# Tuning a nanobody against a Halieaceae lysozyme inhibitor domain

The target is a C-type lysozyme inhibitor domain-containing protein from Halieaceae, or possibly one domain of it.

Target sequence: MKRTLLLLLAISIAACATGTDPAVTASAIDDFQPDARPTAKTMVYECDDAEFITRVGPGEMALWFEDRYLILSQVRAASGTKYQEGDVVFWSKGDQVIFSAAGVRYANCQINHVRAPWEDARRRGVDFRAVGNEPGWHLEVRGDQHLLFVGDYGATKIMFSNVHTTEDREQLHYLSQDDDNSINVTVIESACIDTMKGDQFPYNVQVQLNDRNYQGCGRTLDHPWE

Starting nanobody, numbered sequentially: EVQLVESGGGLVQAGGSLGLSCSASGLTSPISSSGWYRQAPGKQREFVARILGSRLKEYADTVKGRFTISRDNAKNTVYLQMNSLKPEDTAVYYCSSRDSLGNDYWGQGTLVTVSS

Here is the predicted structure of the unmutated complex.
């Protein structure tokens, strides 16, 4: 069990590429600051007969494929960006992706842009994520202590570190304030359909940020495998 | 050192019920979320249920309506009540928990066998 924590820290360090062991908890907090990690990017690739997920850092790519976790090193390429470890090759040229593993070349790999923010949040240790439209916003909660709100199509970004959680009958509330902002998030167990994409979510989410109100849908996220 | 210990696994006939529990010991920070996963022989490990806090519960479609996750915060114990069991529920069941600092913990698993 103690070694499980070290393995998870090693995976997190490898995925982030910039963290250190003493800074794993600090790196986890820094992952909630959108501008602290300018180049880490999670992508979801769907191919004819397979899917894989990548997270790019400096000179490396973390790859999740068929319940395996691999780190690929960036290698020289005549064009585009290429990563390789043994017989596992990822090579992107614009929108074209070439992926092969164990002697198999996977066809028609395309990015799923809808899933990527959710898979990225899961790998950053987010426990609950909510999204809304008109205006576009999202919210992420990590642990009992951290709440990120991004609103107005990205123009508003506020991190709350002092979050109070209460539960009342069929609702959960996240409450926080700092010198400039206060937020009240209400999570209601009720089926919610994201009108832009038609996806069904188990929770309706209401956000009061100062005097402004936002409405949307949310769900909990899986723990990453060790 | 933190340990998660599953209990309650065993053999049960189809249509029966079984309750699993997962107790955490050695914690230095509170548990913020917990979940159950399962792995059948020759299959990939799959999500079964998770709970955030004590109220936000989500289930895999294959178990929704039959399984219930719950948590006793005072005992740092998460439960999985499994009803209307089917042979395809046969698997090793793993619990997981995440503390408020973001550390993940896993149990060693408990075998559930559902006979027809």
């Amino acid at each position: 069990m103690k070694r499980t924590l070290l393995l998870l820290l090693a995976i997190s360090i490898a995925a982030c590429a910039t963290g250190t062991d003493p800074a794993v908890t600090a790196s986890a907090i820094d992952d909630f600051q959108p501008d602290a990690r300018p180049t880490a990017k999670t992508m979801v690739y769907e191919c004819d007969d397979a899917e894989f997920i990548t997270r790019v850092g400096p000179g490396e790519m973390a790859l999740w494929f068929e319940d395996r976790y691999l780190i690929l090193s960036q290698v020289r390429a005549a064009s585009g960006t290429k990563y390789q470890e043994g017989d596992v090759v990822f090579w992107s040229k614009g929108d074209q992706v070439i992926f092969s593993a164990a002697g198999v070349r996977y066809a028609n790999c395309q990015i799923n842009h809808v899933r990527a923010p959710w898979e990225d949040a899961r790998r950053r240790g987010v426990d609950f994520r909510a999204v809304g439209n008109e205006p576009g916003w999202h919210l992420e909660v990590r642990g009992d202590q951290h709440l990120l709100f991004v609103g107005d199509y990205g123009a508003t970004k506020i991190m709350f570190s002092n979050v109070h959680t209460t539960e009342d009958r069929e609702q959960l509330h996240y409450l926080s304030q700092d010198d400039d902002n206060s937020i009240n998030v209400t999570v209601i167990e009720s089926a919610c359909i994201d009108t832009m994409k038609g996806d069904q979510f188990p929770y309706n989410v209401q956000v009061q940020l100062n005097d402004r109100n936002y409405q949307g849908c949310g769900r909990t996220l899986d723990h990453p495998w060790e | 050192e933190v340990q998660l210990v599953e209990s309650g696994g065993g053999l049960v006939q189809a249509g029966g019920s079984l309750g699993l529990s997962c107790s955490a010991s050695g914690l230095t920070s509170p548990i913020s979320s917990s979940g159950w996963y399962r792995q059948a022989p020759g299959k990939q490990r799959e999500f079964v249920a998770r709970i955030l806090g004590s109220r936000l519960k989500e289930y895999a479609d294959t178990v929704k309506g039959r399984f219930t996750i719950s948590r006793d915060n005072a005992k740092n114990t998460v439960y999985l009540q499994m009803n209307s069991l089917k042979p395809e529920d046969t698997a090793v069941y793993y619990c997981s928990s995440r503390d408020s600092l973001g550390n993940d913990y896993w149990g060693q698993g408990t075998l559930v066998t559902v006979s027809s």

Every structure and every shift in binding described here is a prediction, not a measurement.

## 1. S32G and R55E

Together, S32G and R55E are predicted to leave binding about the same. Glycine in CDR1 gives up serine's contact with target D144. In CDR2, R55 hydrogen-bonds to the backbone of target R169, whereas E55 lies against target T165 in a shifted pose. Neither original contact seems essential, and the starting design remains the incumbent.

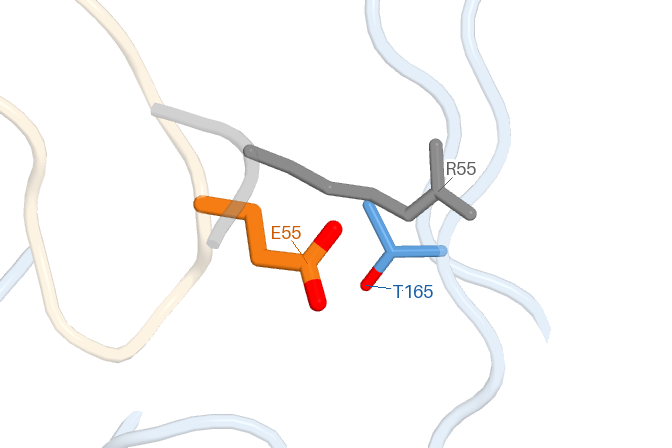
R55E near target T165, with the old binder overlaid on the new pose, the old side chain gray, the new one orange and target residues blue. Here and below, any dashes link polar atoms that lie close in one sampled model; the text follows the consensus of the predictions, so the two can differ.

## 2. D104H

D104H, in CDR3, is predicted to strengthen binding. The aspartate hydrogen-bonds to target H223. Histidine rests against target H223 and E226, bonding to the backbone of the first and the side chain of the second. Removing a negative charge near the target's acidic C-terminus plausibly helps too. This variant becomes the incumbent.

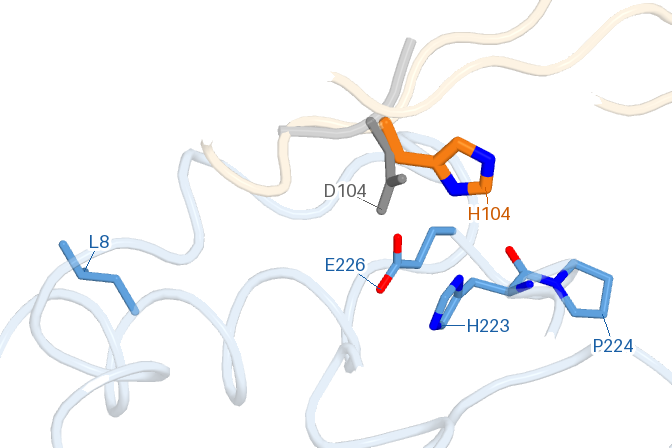
D104H with target H223, P224 and E226.

## 3. S32D and K57Y

The predicted effect of S32D with K57Y is strongly negative, and the complex cannot be modelled reliably. Binder S32 sits near target D127 and D144, which could repel an aspartate. K57 bonds to target Y203 through its backbone, which says little about how tyrosine would fit. Either change could be responsible.

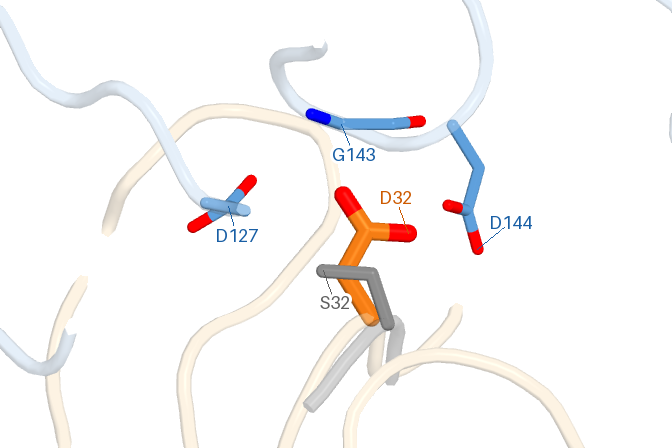
S32D beside target D127, G143 and D144.

## 4. S33T and R98S

S33T with R98S is expected to make little difference, so the incumbent stays. Serine loses R98's salt bridges to target D127 and E226 and its hydrogen bond to the backbone of target G125. Over in CDR1, T33 gains a hydrogen bond to the same D127, which may offset the loss.

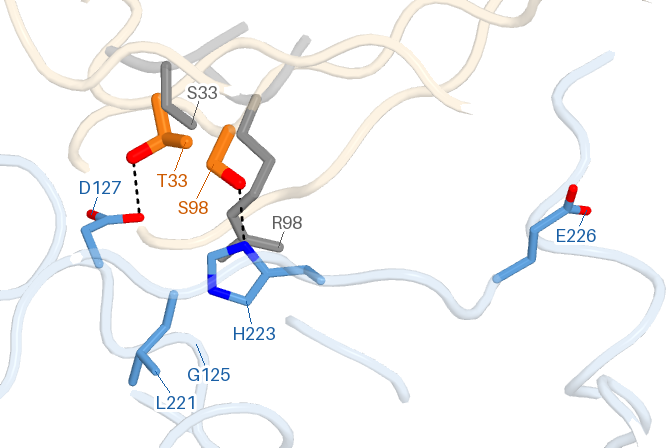
R98S and S33T with target G125, D127, H223 and E226.

## 5. R50K and N103Y

Pairing R50K with N103Y is predicted to weaken binding sharply. No dependable pose emerges. In the incumbent, R50 of CDR2 lies along target T220, L221 and D222, hydrogen-bonding to the threonine and forming a salt bridge with the aspartate. Lysine may not reproduce that network, though a bulky tyrosine replacing N103, which has no stable target contact, could also interfere.

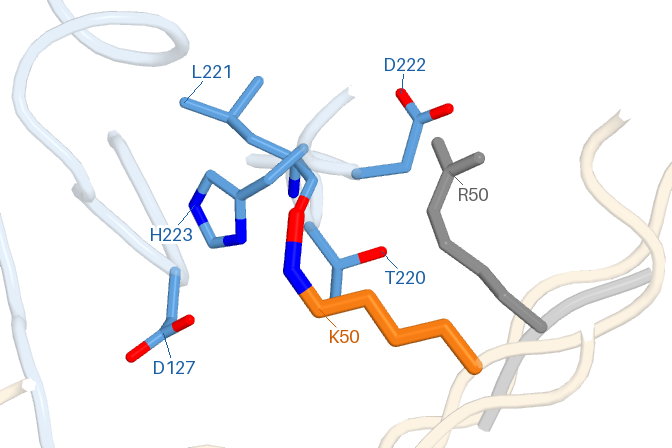
R50K alongside target T220, L221 and D222.

## 6. R50S and L101V

R50S plus L101V is expected to hurt. Serine only grazes the target stretch that arginine grips, and the pose shifts. V101 in CDR3 brushes target R142, where leucine has no lasting contact. The lost arginine bonds are the likelier cause.

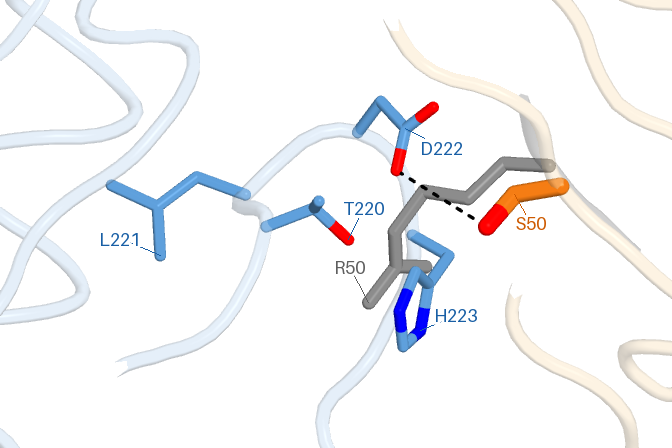
R50S with target T220 through H223.

## 7. R50Y and R98F

With R50Y and R98F, the predicted effect is negative. Y50 still covers the same target stretch and bonds to the backbone of L221, while F98 keeps contact with target H223. Both arginines' salt bridges disappear, however, suggesting that aromatic packing is a poor substitute on this acidic surface.

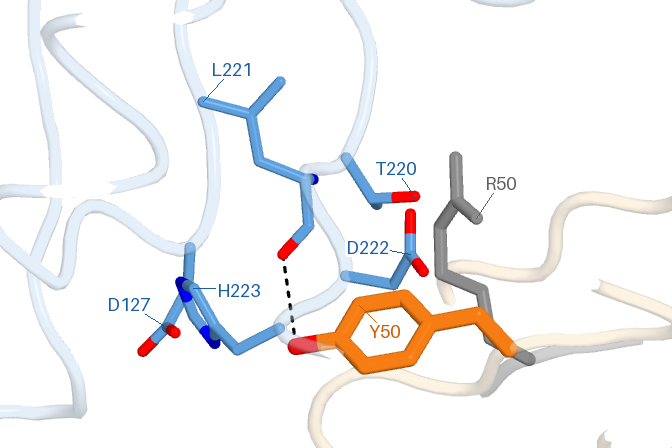
R50Y among target D127, T220, L221 and D222.

## 8. R50K and S54N

Combining R50K with S54N is predicted to weaken binding. Lysine pairs with target D127 instead of D222 and trades the hydrogen bonds to target T220 for one to the L221 backbone. N54 loses serine's hydrogen bond to target E167. Charge alone may be insufficient at position 50, although the two changes cannot be separated.

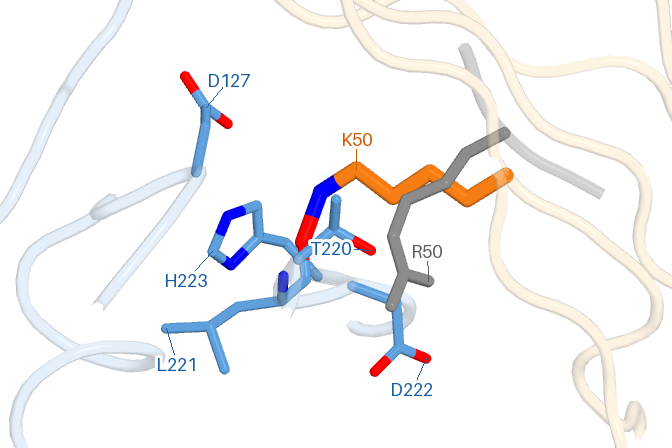
R50K with target D127 and T220 through H223.

## 9. S54L

On its own, S54L has a roughly neutral predicted effect and is not kept. Leucine lacks the hydroxyl that bonds to target E167, but it leans on that residue, and the backbones of binder L54 and R55 bond to it instead. This CDR2 position appears tolerant.

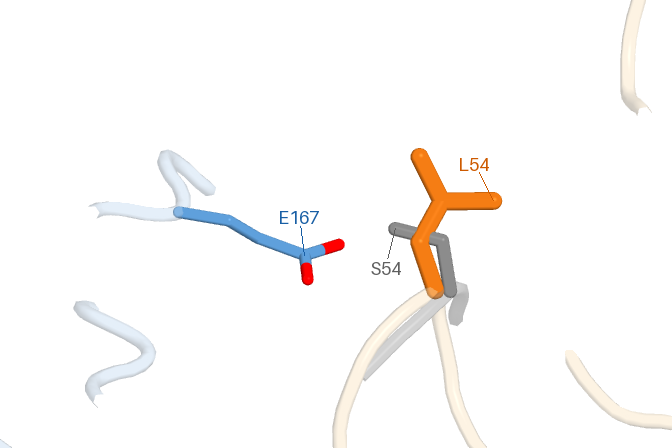
S54L next to target E167.

## 10. S32V and G102D

S32V with G102D is expected to hurt. The local contacts do not explain why: V32 settles against target G143, and D102 adds a salt bridge to target R142 where glycine has no steady partner. Replacing a flexible glycine may strain CDR3. Elsewhere, framework residues Y37 and R45 lose hydrogen bonds to target D222 and P224.

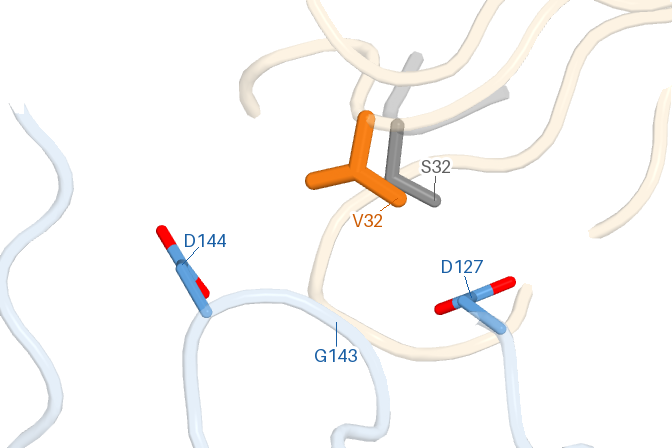
S32V near target D127, G143 and D144.

## 11. R50T and E58Q

The predicted effect of R50T and E58Q is negative. In the incumbent, R50 and E58 each bond to both the backbone and the side chain of target T220. T50 hardly reaches it, and Q58 keeps only the side-chain bond. Loosening this shared grip probably accounts for the result.

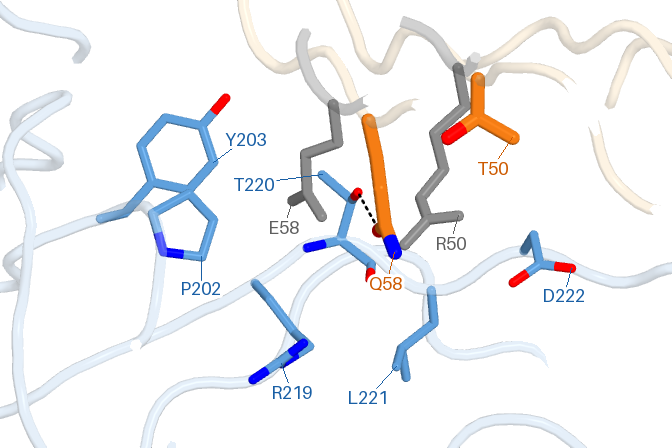
E58Q and R50T with target P202, Y203 and R219 through D222.

## 12. E58N and H104D

E58N with H104D is predicted to weaken binding greatly, leaving no trustworthy pose to inspect. H104D undoes the earlier gain near target H223 and E226. Asparagine, shorter than glutamate, may also fail to reach target T220, but its share of the damage is unknown.

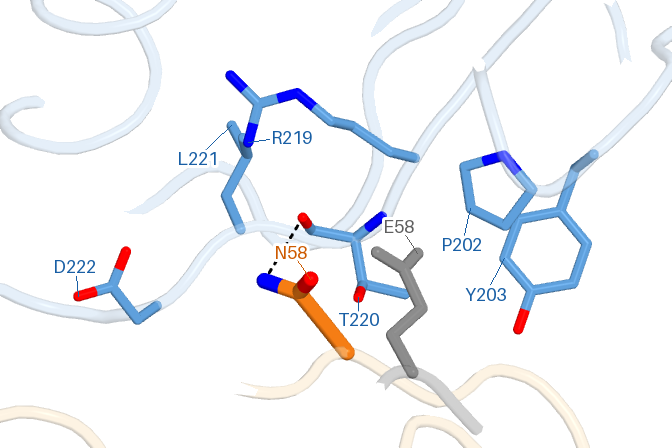
E58N with target P202, Y203, R219 and T220.

## 13. S32V and L101S

S32V paired with L101S is expected to help, and both changes enter the incumbent. Valine fits against target G143 and D144, which serine only skims. Position 101 has no stable target contact either way, though serine may suit an exposed loop better than leucine. Neither change is isolated, but the result points to G102D as the likelier liability in variant 10.

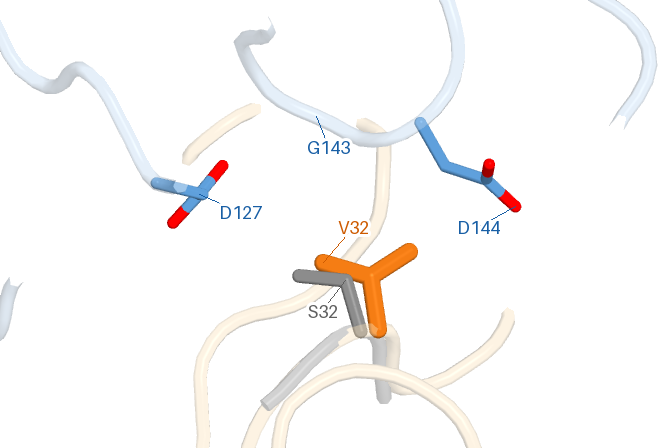
S32V beside target D127, G143 and D144.

## 14. S33P and L56Y

S33P and L56Y are expected to hurt badly. Binder L56 occupies a largely hydrophobic pocket formed by target F128, L172, V187, Y203 and T220. Tyrosine leaves F128 and T220 and bonds to the target backbone as the pose shifts, suggesting it is too large or polar. P33 makes closer contact with target D127 than serine does, but could distort CDR1.

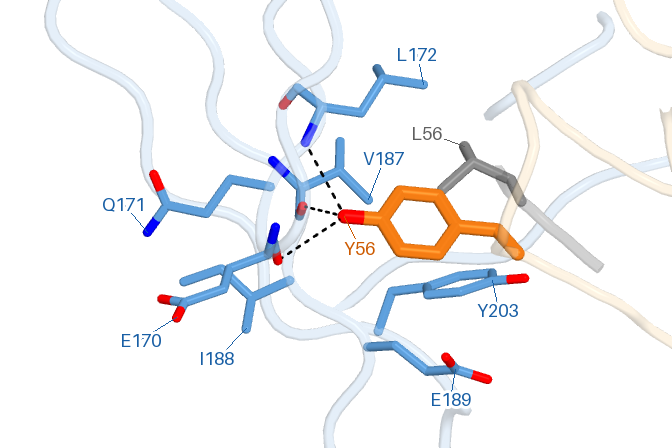
L56Y among target E170, L172, V187 and Y203.

## 15. G53I

Alone, G53I is predicted to weaken binding. The CDR2 glycine has no persistent target contact, whereas isoleucine presses on target G143 and the nanobody adopts a different pose. The incumbent's arrangement may lack room for the branched side chain.

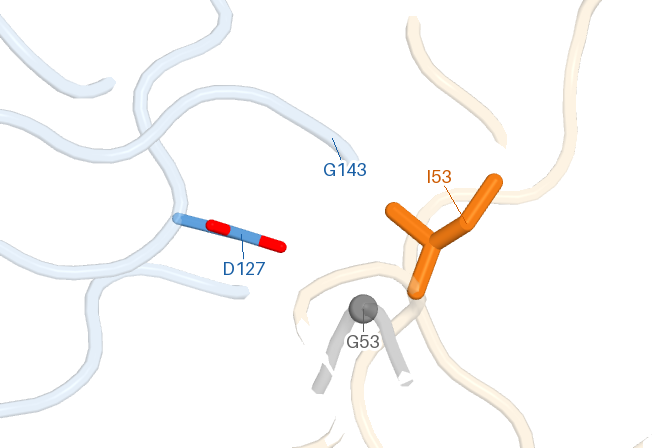
G53I near target D127 and G143, with the old binder overlaid on the new pose.

## 16. G53I and R98K

G53I together with R98K is predicted to strengthen binding, and this variant becomes the incumbent. K98 keeps arginine's bonds to target G125 and D127, gives up target H223 and E226, and no longer sits close to the target's positive R142. The pose shifts, with I53 just brushing target D144.

Only R98K separates this variant from the previous one, so lysine is favored when I53 is present. Reduced repulsion, or room for the pose to adjust, could be the reason.

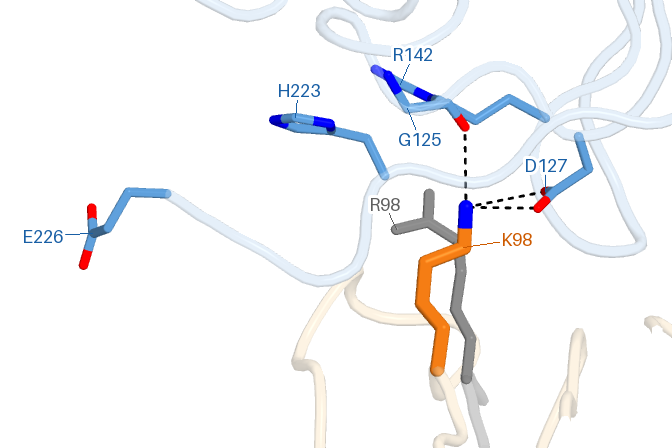
R98K with target G125, D127, R142, H223 and E226.

## What the predictions favor

The best design carries S32V, G53I, R98K, L101S and D104H. Its interface is modelled with confidence, and it is predicted to bind far better than the starting nanobody.

Final sequence: EVQLVESGGGLVQAGGSLGLSCSASGLTSPIVSSGWYRQAPGKQREFVARILISRLKEYADTVKGRFTISRDNAKNTVYLQMNSLKPEDTAVYYCSSKDSSGNHYWGQGTLVTVSS

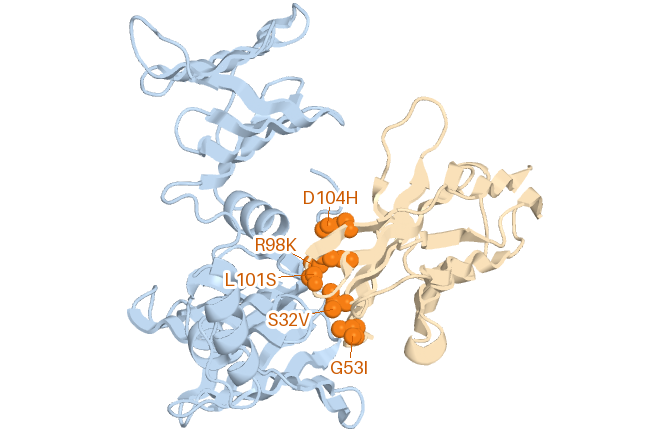
The final complex, with the target pale blue, the binder pale orange and side chains that differ from the start as orange spheres.

The predictions favor an interface built around CDR2. Binder R50 and E58 supply long polar side chains that hold target T220, while L56 fills the hydrophobic pocket beside target F128 and Y203. Every variant replacing one of these three fares worse, though each also carries a second change.

In CDR3, histidine is preferred to aspartate at 104, where it joins framework Y37 and W106 against the target's C-terminal tail. Lysine at 98 pairs with target D127 and suits a binder carrying I53. V32, against target G143, is favored in combination with S101, while binder positions 54 and 55 appear more forgiving.

The predictions argue against trimming or swapping R50, and against I53 while R98 remains. More tentatively, they disfavor tyrosine at binder position 56 and aspartate at 32 or 102.